The starting design is a nanobody (VHH) modelled against a DUF4406 domain-containing protein. All structures and binding effects described here are computed predictions, and none has been measured.

Target sequence: MKPKIYIAGPISSRPTTFKRYFNVMADHLLAADCIPLNPAILPDGLTDPQYMDICFAMIRAADGIHLLEGWEKSKGALAELAYAEKLGLAIAKD

Starting nanobody: QVQLVESGGALVQPGGSLRLSCAASGFTFSSYVMRWYRQAPGKEREWVAAISGKDSRTTYEDSVKGRFTISRDDARNTVYLQMNSLKPEDTAVYYCAAFSAESVRSAGPGGTWYHWGQGTQVTVSS

Modelled complex:
């Protein structure tokens, strides 16, 4: 089966450009015969807890997590990494 | 097995140019996503550039965009990083990294799926 990779990284610090970084990583994962679990596909208009609930469900479905450049200063990405570590996912950090 | 070997690191003056190479072996190169990272003394490793295998789609870290170019030659199983307009802040050990679906499948719990080269030193100094 194709491995499922959740993409984590800064969103709120880059509100106009973040989708580009997430979507290029998703395209690279597709080209590598992986399934990207990409939070950038989610619609605007949810609260932060609602986004986190959906994203944590994606992480539970994943085989690994990829942390995009700038992840160290993103509270959302750090929470997602901690969850992924607890679940025993494979980890790649930019 | 997958091996990545970087070459081309050197001492150059500011404003100079340098081309790094990363020779890959051990798997079908066209299925691999290839990436360059760098690590300056006393700093954490940072991502620099990436290129996909299928469509050769590139992406760059903002501070190198317009100065660095990543490319691949699938016939030679080699990825390149052309570095122009070099600055002292580009001084670092540069690492080639790669992954594919197989490397993800092979990672254990908490493990990483990237294959890494040994690094090549680039020094930009007047």

Residues are numbered sequentially along each chain, not by an antibody scheme. The nanobody's CDR3 loop runs along a target strand, with Gly110 and Gly111 forming backbone hydrogen bonds to target Leu89 and Ile91. Binder Val33, Ser52, Arg57 and Phe99 face the helix carrying target His28, while framework Tyr37 and Trp47 reach target Asp94. Each mutant is built on the running best, initially this design, and compared with it.

## Mutant 1: Arg57 to Gln, Ala107 to Phe

In CDR2, Arg57 forms a salt bridge with target Asp27 and a backbone hydrogen bond to target His28; in CDR3, Ala107 grazes target Ala90. Changing them to Gln and Phe is predicted to be deleterious. Gln57 keeps only the backbone bond, and Phe107 finds no stable partner. The lost charge pair may matter, but the two changes cannot be separated.

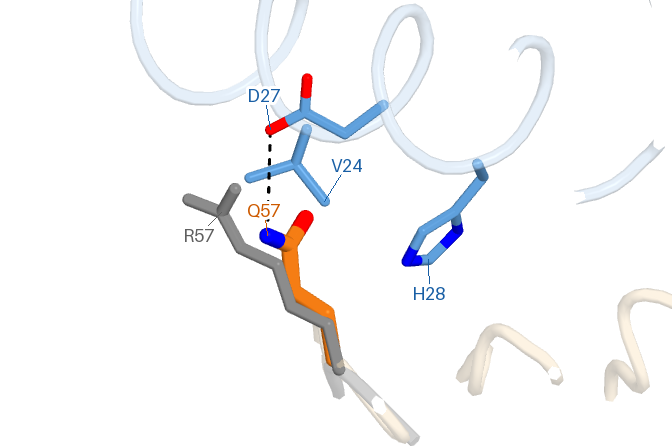
Arg57 to Gln beside target Val24, Asp27 and His28, with the old side chain gray, the new one orange and target residues blue. These views use one predicted model apiece and draw its polar contacts as dashes; a bond that most other predictions lack is treated as absent in the text.

## Mutant 2: Val104 to Ser

Val104 in CDR3 rests against target Pro3 and Ile5. With Ser here, the nanobody is less likely to bind, by the model. Ser104 touches only the proline, although binder Tyr60 gains a backbone hydrogen bond to target Arg20. A small polar side chain probably covers this nonpolar patch poorly.

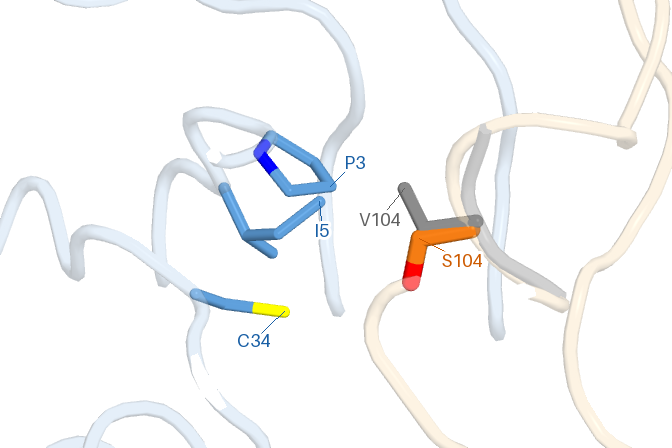
Val104 to Ser, with target Pro3, Ile5 and Cys34.

## Mutant 3: Arg35 to His, Trp113 to Val

Arg35 in CDR1 forms a salt bridge with target Asp94, and Trp113 in CDR3 spreads over target Ile5, Gly64 to His66 and Ala90 to Ala92. The double change is predicted to be deleterious. His35 trades the salt bridge for contact with target His28. Val113 gains a backbone hydrogen bond to target Ile91 but touches only that residue and its two neighbours. Either loss could explain the result.

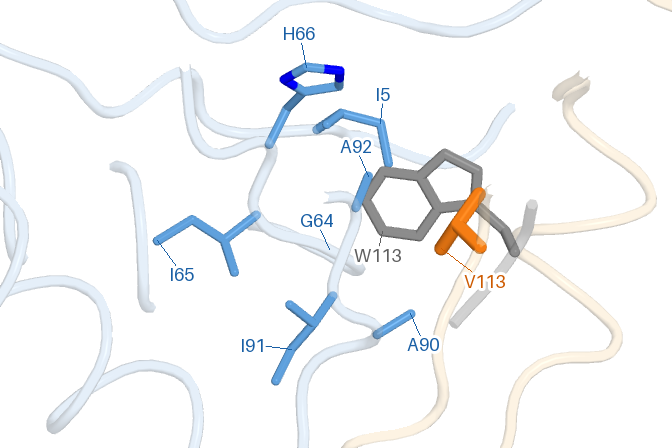
Trp113 to Val, with target Ile5, His66, Ala90, Ile91 and Ala92.

## Mutant 4: Trp113 to Phe

Here Trp113, with its broad contact across the target strands, changes alone to Phe. This is predicted to be beneficial, and the mutant becomes the running best. Phe113 gives up target Gly64 and Ile65, keeps the other contacts and adds a backbone hydrogen bond with target Ile91. The smaller ring may let the backbones pair while still reaching target Ile5 and His66, which Val does not.

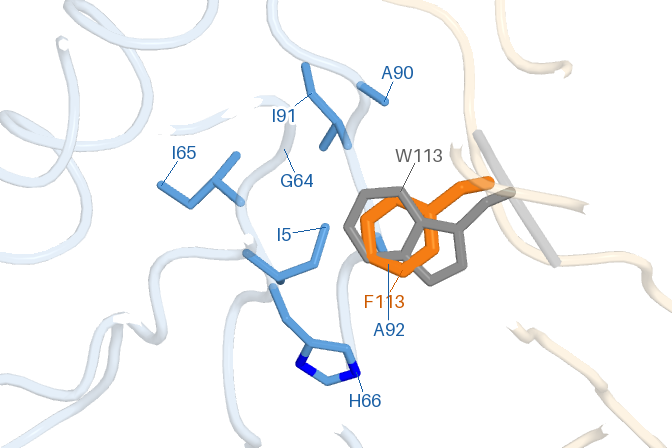
Trp113 to Phe among target Ile5, Gly64, Ile65, His66 and Ile91.

## Mutant 5: Ala101 to Met, Pro109 to Phe

Within CDR3, Ala101 contacts target Pro3 and Asp33 and pairs its backbone with target Ala32, while Pro109 lies on target Gly88. Enlarging both makes binding less likely, by the model. Met101 additionally reaches target Lys2, and Phe109 target Leu87, but binder Gly110 loses its backbone bond to target Leu89. The added bulk may disturb how the loop meets the target.

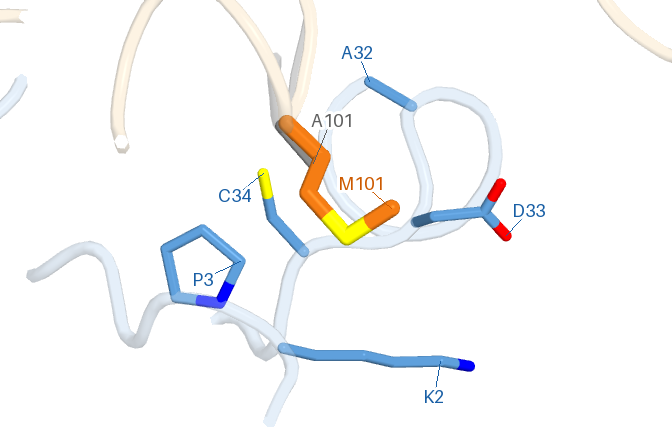
Ala101 to Met near target Lys2, Pro3, Ala32 and Asp33.

## Mutant 6: Val104 to Ile, Phe113 to Trp

Val104, on target Pro3 and Ile5, grows by one carbon, and Phe113, on the target strands, returns to Trp. Together the changes are predicted to be deleterious. Ile104 has the same partners as Val, while Trp113 regains its wider footprint and loses the backbone bond to target Ile91. This agrees with mutant 4, though Ile104 may also contribute.

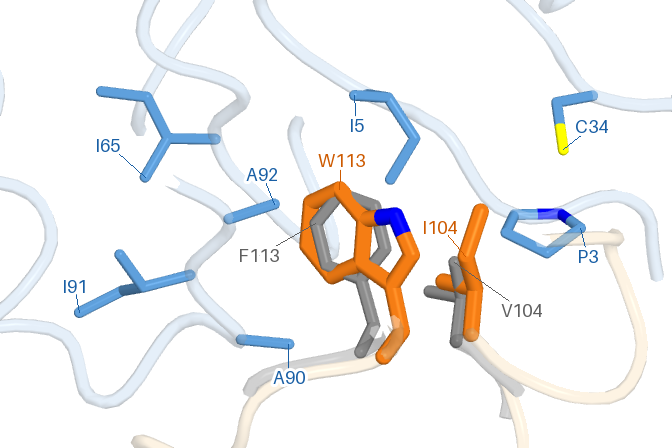
Phe113 to Trp and Val104 to Ile, with target Pro3, Ile5, Ile65 and Ile91.

## Mutant 7: Ser31 to Thr, Phe113 to Tyr

Ser31 in CDR1 has no lasting target contact, whereas Phe113 sits against target Ile5, His66 and Ala90 to Ala92. By the model, this mutant is more likely to bind, and both changes are carried forward. Tyr113 keeps the backbone bond and now hydrogen-bonds to target His66; elsewhere, binder Glu44 gains a salt bridge with target Arg14 and binder Lys54 loses one with target Asp33. Since Thr31 also lacks a partner, the tyrosine hydroxyl is a plausible contributor, but no mutant isolates it.

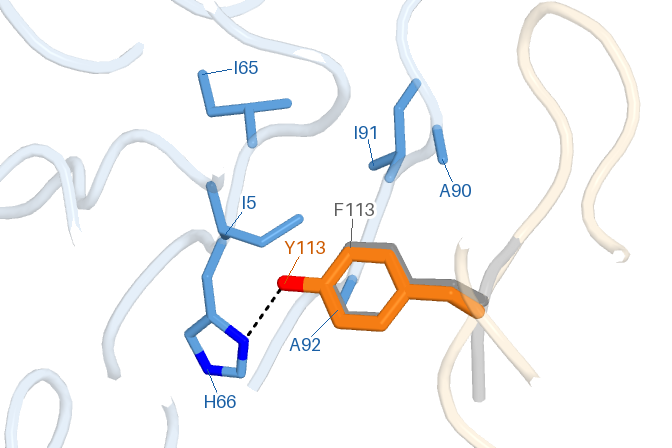
Phe113 to Tyr beside target Ile5, His66 and Ile91.

## Mutant 8: Val33 to Asp, Val104 to Tyr

Val33 in CDR1 now lies against target Ala31 and Ala32, and Val104 against target Pro3 and Ile5. Replacing both is predicted to be strongly deleterious. The model cannot place this nanobody reliably, so its contacts are unknown. A charge against two alanines, or a large ring in a valine's space, could each be disruptive.

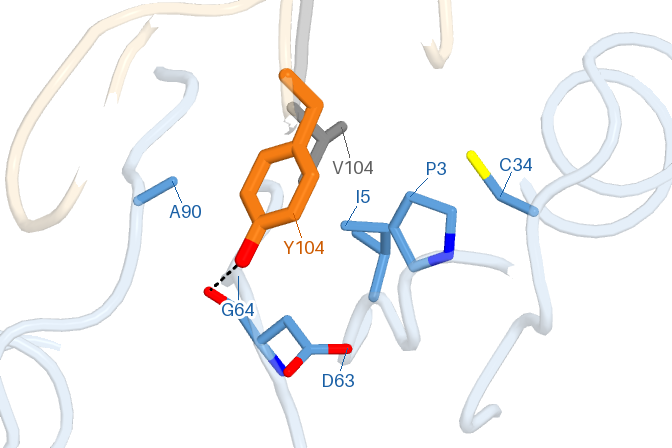
Val104 to Tyr, with target Pro3, Ile5, Cys34, Asp63, Gly64 and Ala90.

## Mutant 9: Ala107 to Tyr

Ala107 only brushes target Ala90. Tyr in its place leaves the nanobody much less likely to bind, by the model. The ring makes no persistent target contact, and binder Thr112 loses its hydrogen bond to the backbone of target Ile91. An effect on the shape of CDR3 is possible, but the contacts do not explain so large a penalty.

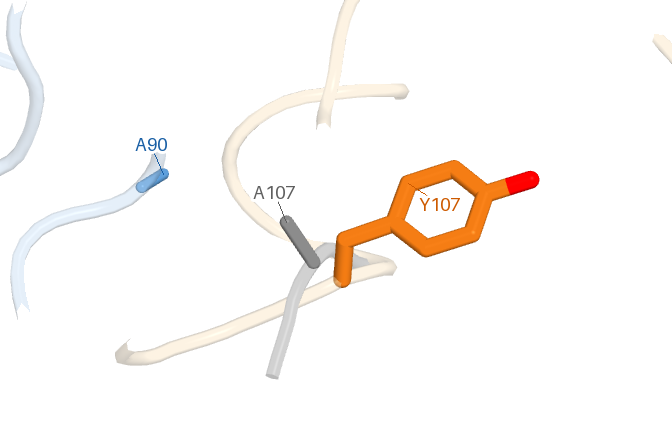
Ala107 to Tyr near target Ala90.

## Mutant 10: Ala50 to Arg

Ala50 in CDR2 sits against target His28. The change to Arg is predicted to be strongly deleterious. Arg50 still touches that histidine, but binder Arg35 shifts from it to target His66 and Asp94, and binder Glu44 loses its salt bridge. A second long, positive side chain near Arg35 probably crowds this part of the interface.

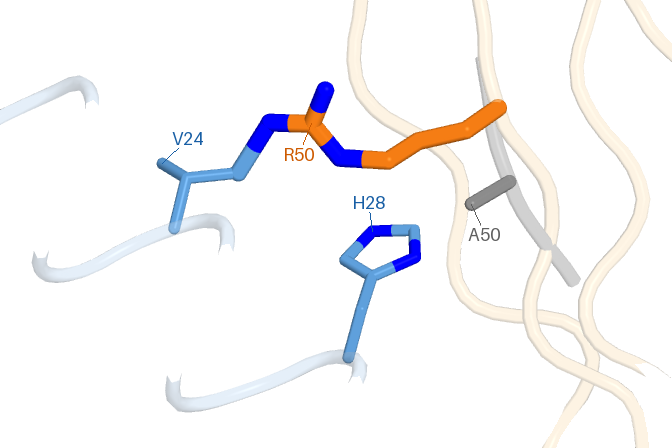
Ala50 to Arg, with target Val24 and His28.

## Mutant 11: Val104 to Ile

Val104, still on target Pro3 and Ile5, now changes to Ile alone. Binding becomes much less likely, by the model. Ile104 keeps both partners, yet binder Ala101 loses target Asp33 and binder Thr112 loses its hydrogen bond. Taken with the Ser result, this suggests a nonpolar site closely fitted to valine, where even one extra carbon may displace the loop.

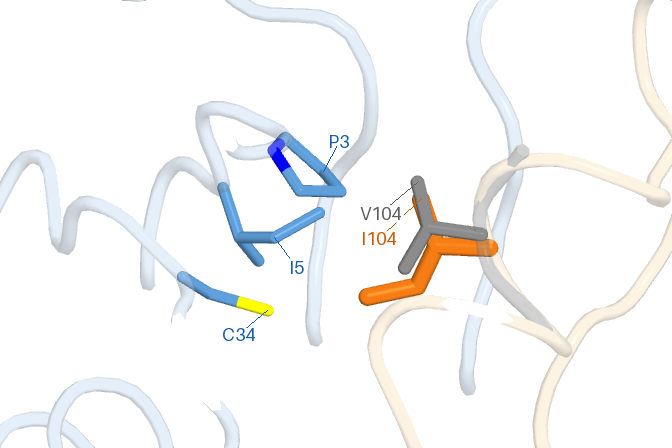
Val104 to Ile beside target Pro3, Ile5 and Cys34.

## Mutant 12: Ser100 to Gly, Thr112 to Asp

In CDR3, Ser100 lightly touches target Ala32 and Cys34, and Thr112 hydrogen-bonds to the backbone of target Ile91. This pair of changes is predicted to be deleterious. Both new residues make only marginal contact, and the hydrogen bond disappears. Extra flexibility from Gly or an unpaired charge on Asp may be responsible.

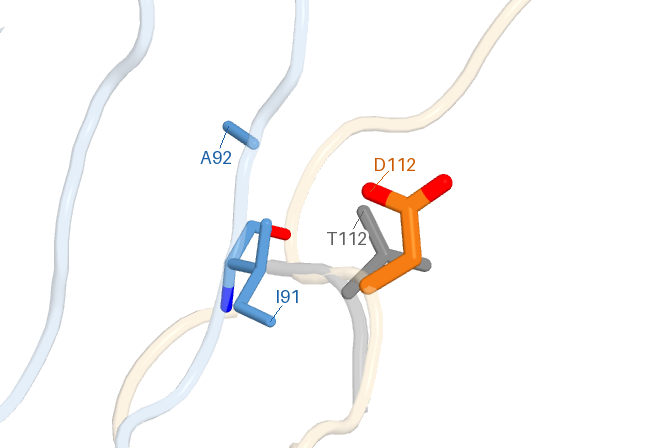
Thr112 to Asp, with target Ile91 and Ala92.

## Mutant 13: Thr59 to Met

Thr59 in CDR2 hydrogen-bonds to target His28. The Met mutant is less likely to bind, by the model. Met59 leans on the histidine without bonding to it, and binder Thr112 again loses its hydrogen bond. Nonpolar contact seems an inadequate substitute for the hydroxyl in this design.

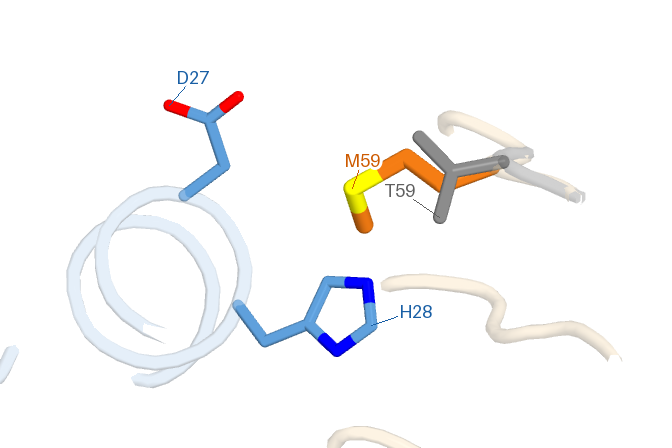
Thr59 to Met near target Asp27 and His28.

## Mutant 14: Arg35 to Ser, Ser100 to Thr

In the running best, Arg35 hydrogen-bonds to target His28, and Ser100 skims target Ala32 and Cys34. The predicted effect of changing both is deleterious. Thr100 gains a hydrogen bond to the backbone of target Ala32, but Ser35 has no stable partner. Both mutants lacking Arg35 fare worse, which suggests that its reach is useful, although each carries a second change.

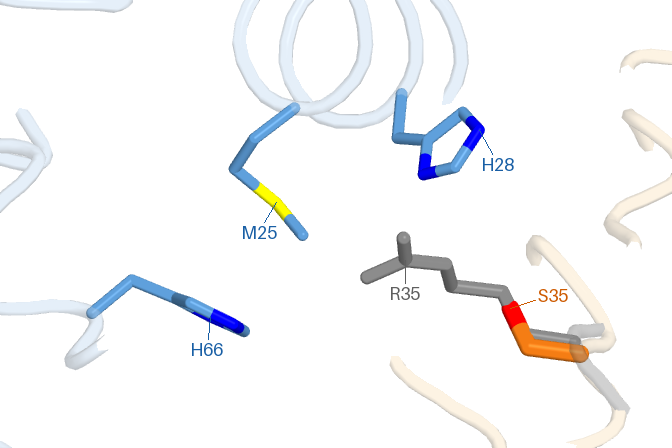
Arg35 to Ser, with target Met25, His28 and His66.

## Mutant 15: Tyr114 to Met

Tyr114 in CDR3 lies against target His66 and Ala92. Met is predicted to be beneficial here and joins the running best. It keeps both partners, and binder Phe99 and Tyr113 now also press against target His66. Removing the bulky ring may let these neighbours settle closer. The Thr112 hydrogen bond is lost here too, so its loss alone is unlikely to explain earlier penalties.

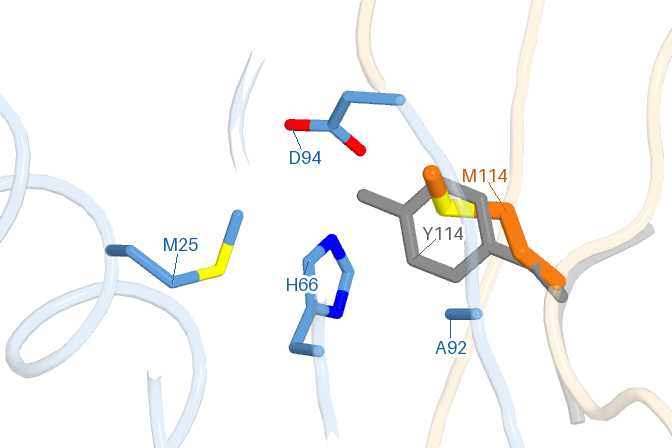
Tyr114 to Met among target Met25, His66, Ala92 and Asp94.

## Mutant 16: Phe99 to Asn, Ser100 to Phe

Phe99 in CDR3 spans target His28, Leu29, Ala32 and His66, while Ser100 just reaches target Ala32 and Cys34. By the model, the double mutant is far less likely to bind. No dependable bound arrangement emerges. Removing a central hydrophobic ring is a plausible cause, as is forcing one into the next position.

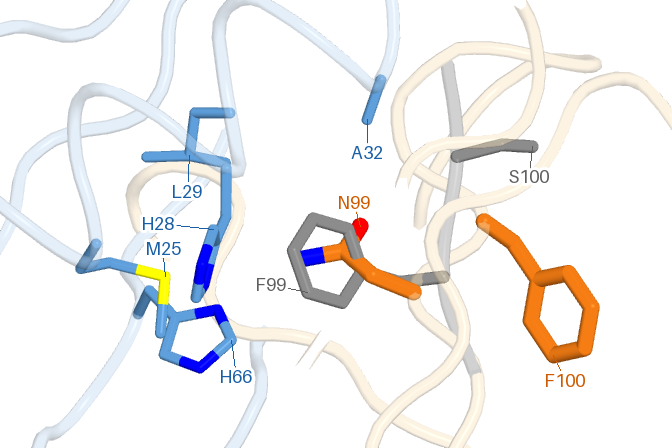
Phe99 to Asn and Ser100 to Phe, overlaid on the earlier design's pose, with target Met25, His28, Leu29, Ala32 and His66.

## Mutant 17: Ala107 to Tyr

Ala107, still grazing target Ala90, changes to Tyr again, this time with Met114 present. The change is predicted to be deleterious, though less severely than before. Tyr107 again finds no steady partner, and binder Glu46 comes close to the like-charged target Glu69. An aromatic ring here appears to add bulk without adding interface.

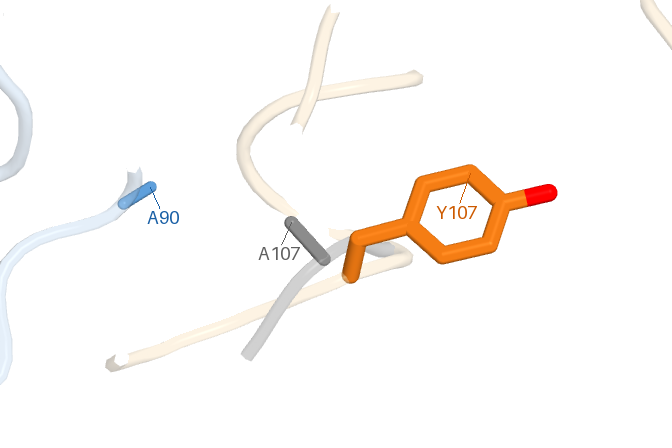
Ala107 to Tyr beside target Ala90.

## Mutant 18: Met114 to Ser

Met114 contacts target His66 and Ala92. Shortening it to Ser is predicted to be neutral, and the running best keeps Met. Ser114 touches only the alanine, and binder Tyr60 loses its backbone bond to target Arg20. This tolerance suggests that mutant 15 gains more from removing Tyr than from any particular contact of Met.

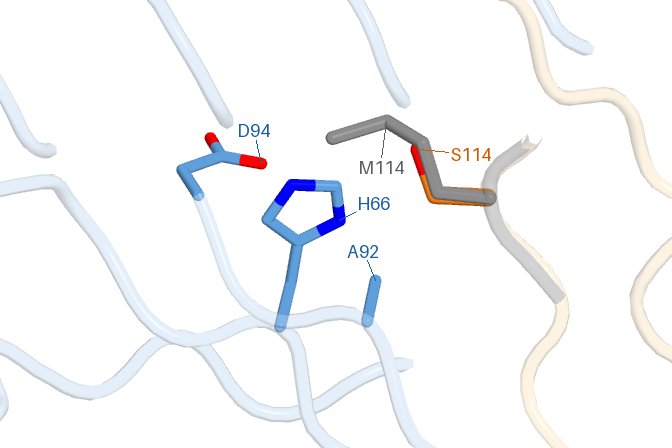
Met114 to Ser, with target His66, Ala92 and Asp94.

## The final design

The best design overall is mutant 15, which differs from the start by Ser31 to Thr, Trp113 to Tyr and Tyr114 to Met. By the model, it is far more likely to bind than the starting nanobody, and its interface is predicted with confidence.

Final nanobody: QVQLVESGGALVQPGGSLRLSCAASGFTFSTYVMRWYRQAPGKEREWVAAISGKDSRTTYEDSVKGRFTISRDDARNTVYLQMNSLKPEDTAVYYCAAFSAESVRSAGPGGTYMHWGQGTQVTVSS

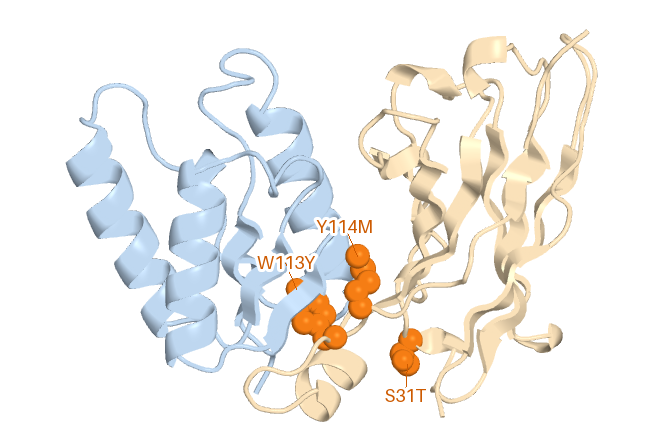
The whole final complex, with the target pale blue, the binder pale orange and side chains that differ from the start as orange spheres.

## What the target wants from a binder

The predictions favor a CDR3 whose backbone pairs with the target, through Gly110, Gly111 and Tyr113 to target Gly88, Leu89 and Ile91, and through Ala101 to target Ala32. Binder position 113 does best with a single aromatic ring, with Tyr able to hydrogen-bond to target His66, while position 114 prefers Met or Ser to Tyr. Val is the best residue tried at 104, over target Pro3 and Ile5.

Along the target helix, the favored design keeps hydrophobic Phe99 and Val33 and a long, positive Arg35, although these are tested only in double mutants. It also keeps a small Ala50 and a polar Thr59. Modelled salt bridges from binder Arg35, Glu44 and Asp62 to target Asp94, Lys73 and Arg20, respectively, complete the interface.

The predictions disfavor an aromatic ring at binder position 107, Arg at 50, Ser or Ile at 104, and enlarging 101 and 109 together. Against this target, side chains that leave room for backbone pairing appear preferable to those that simply touch more residues.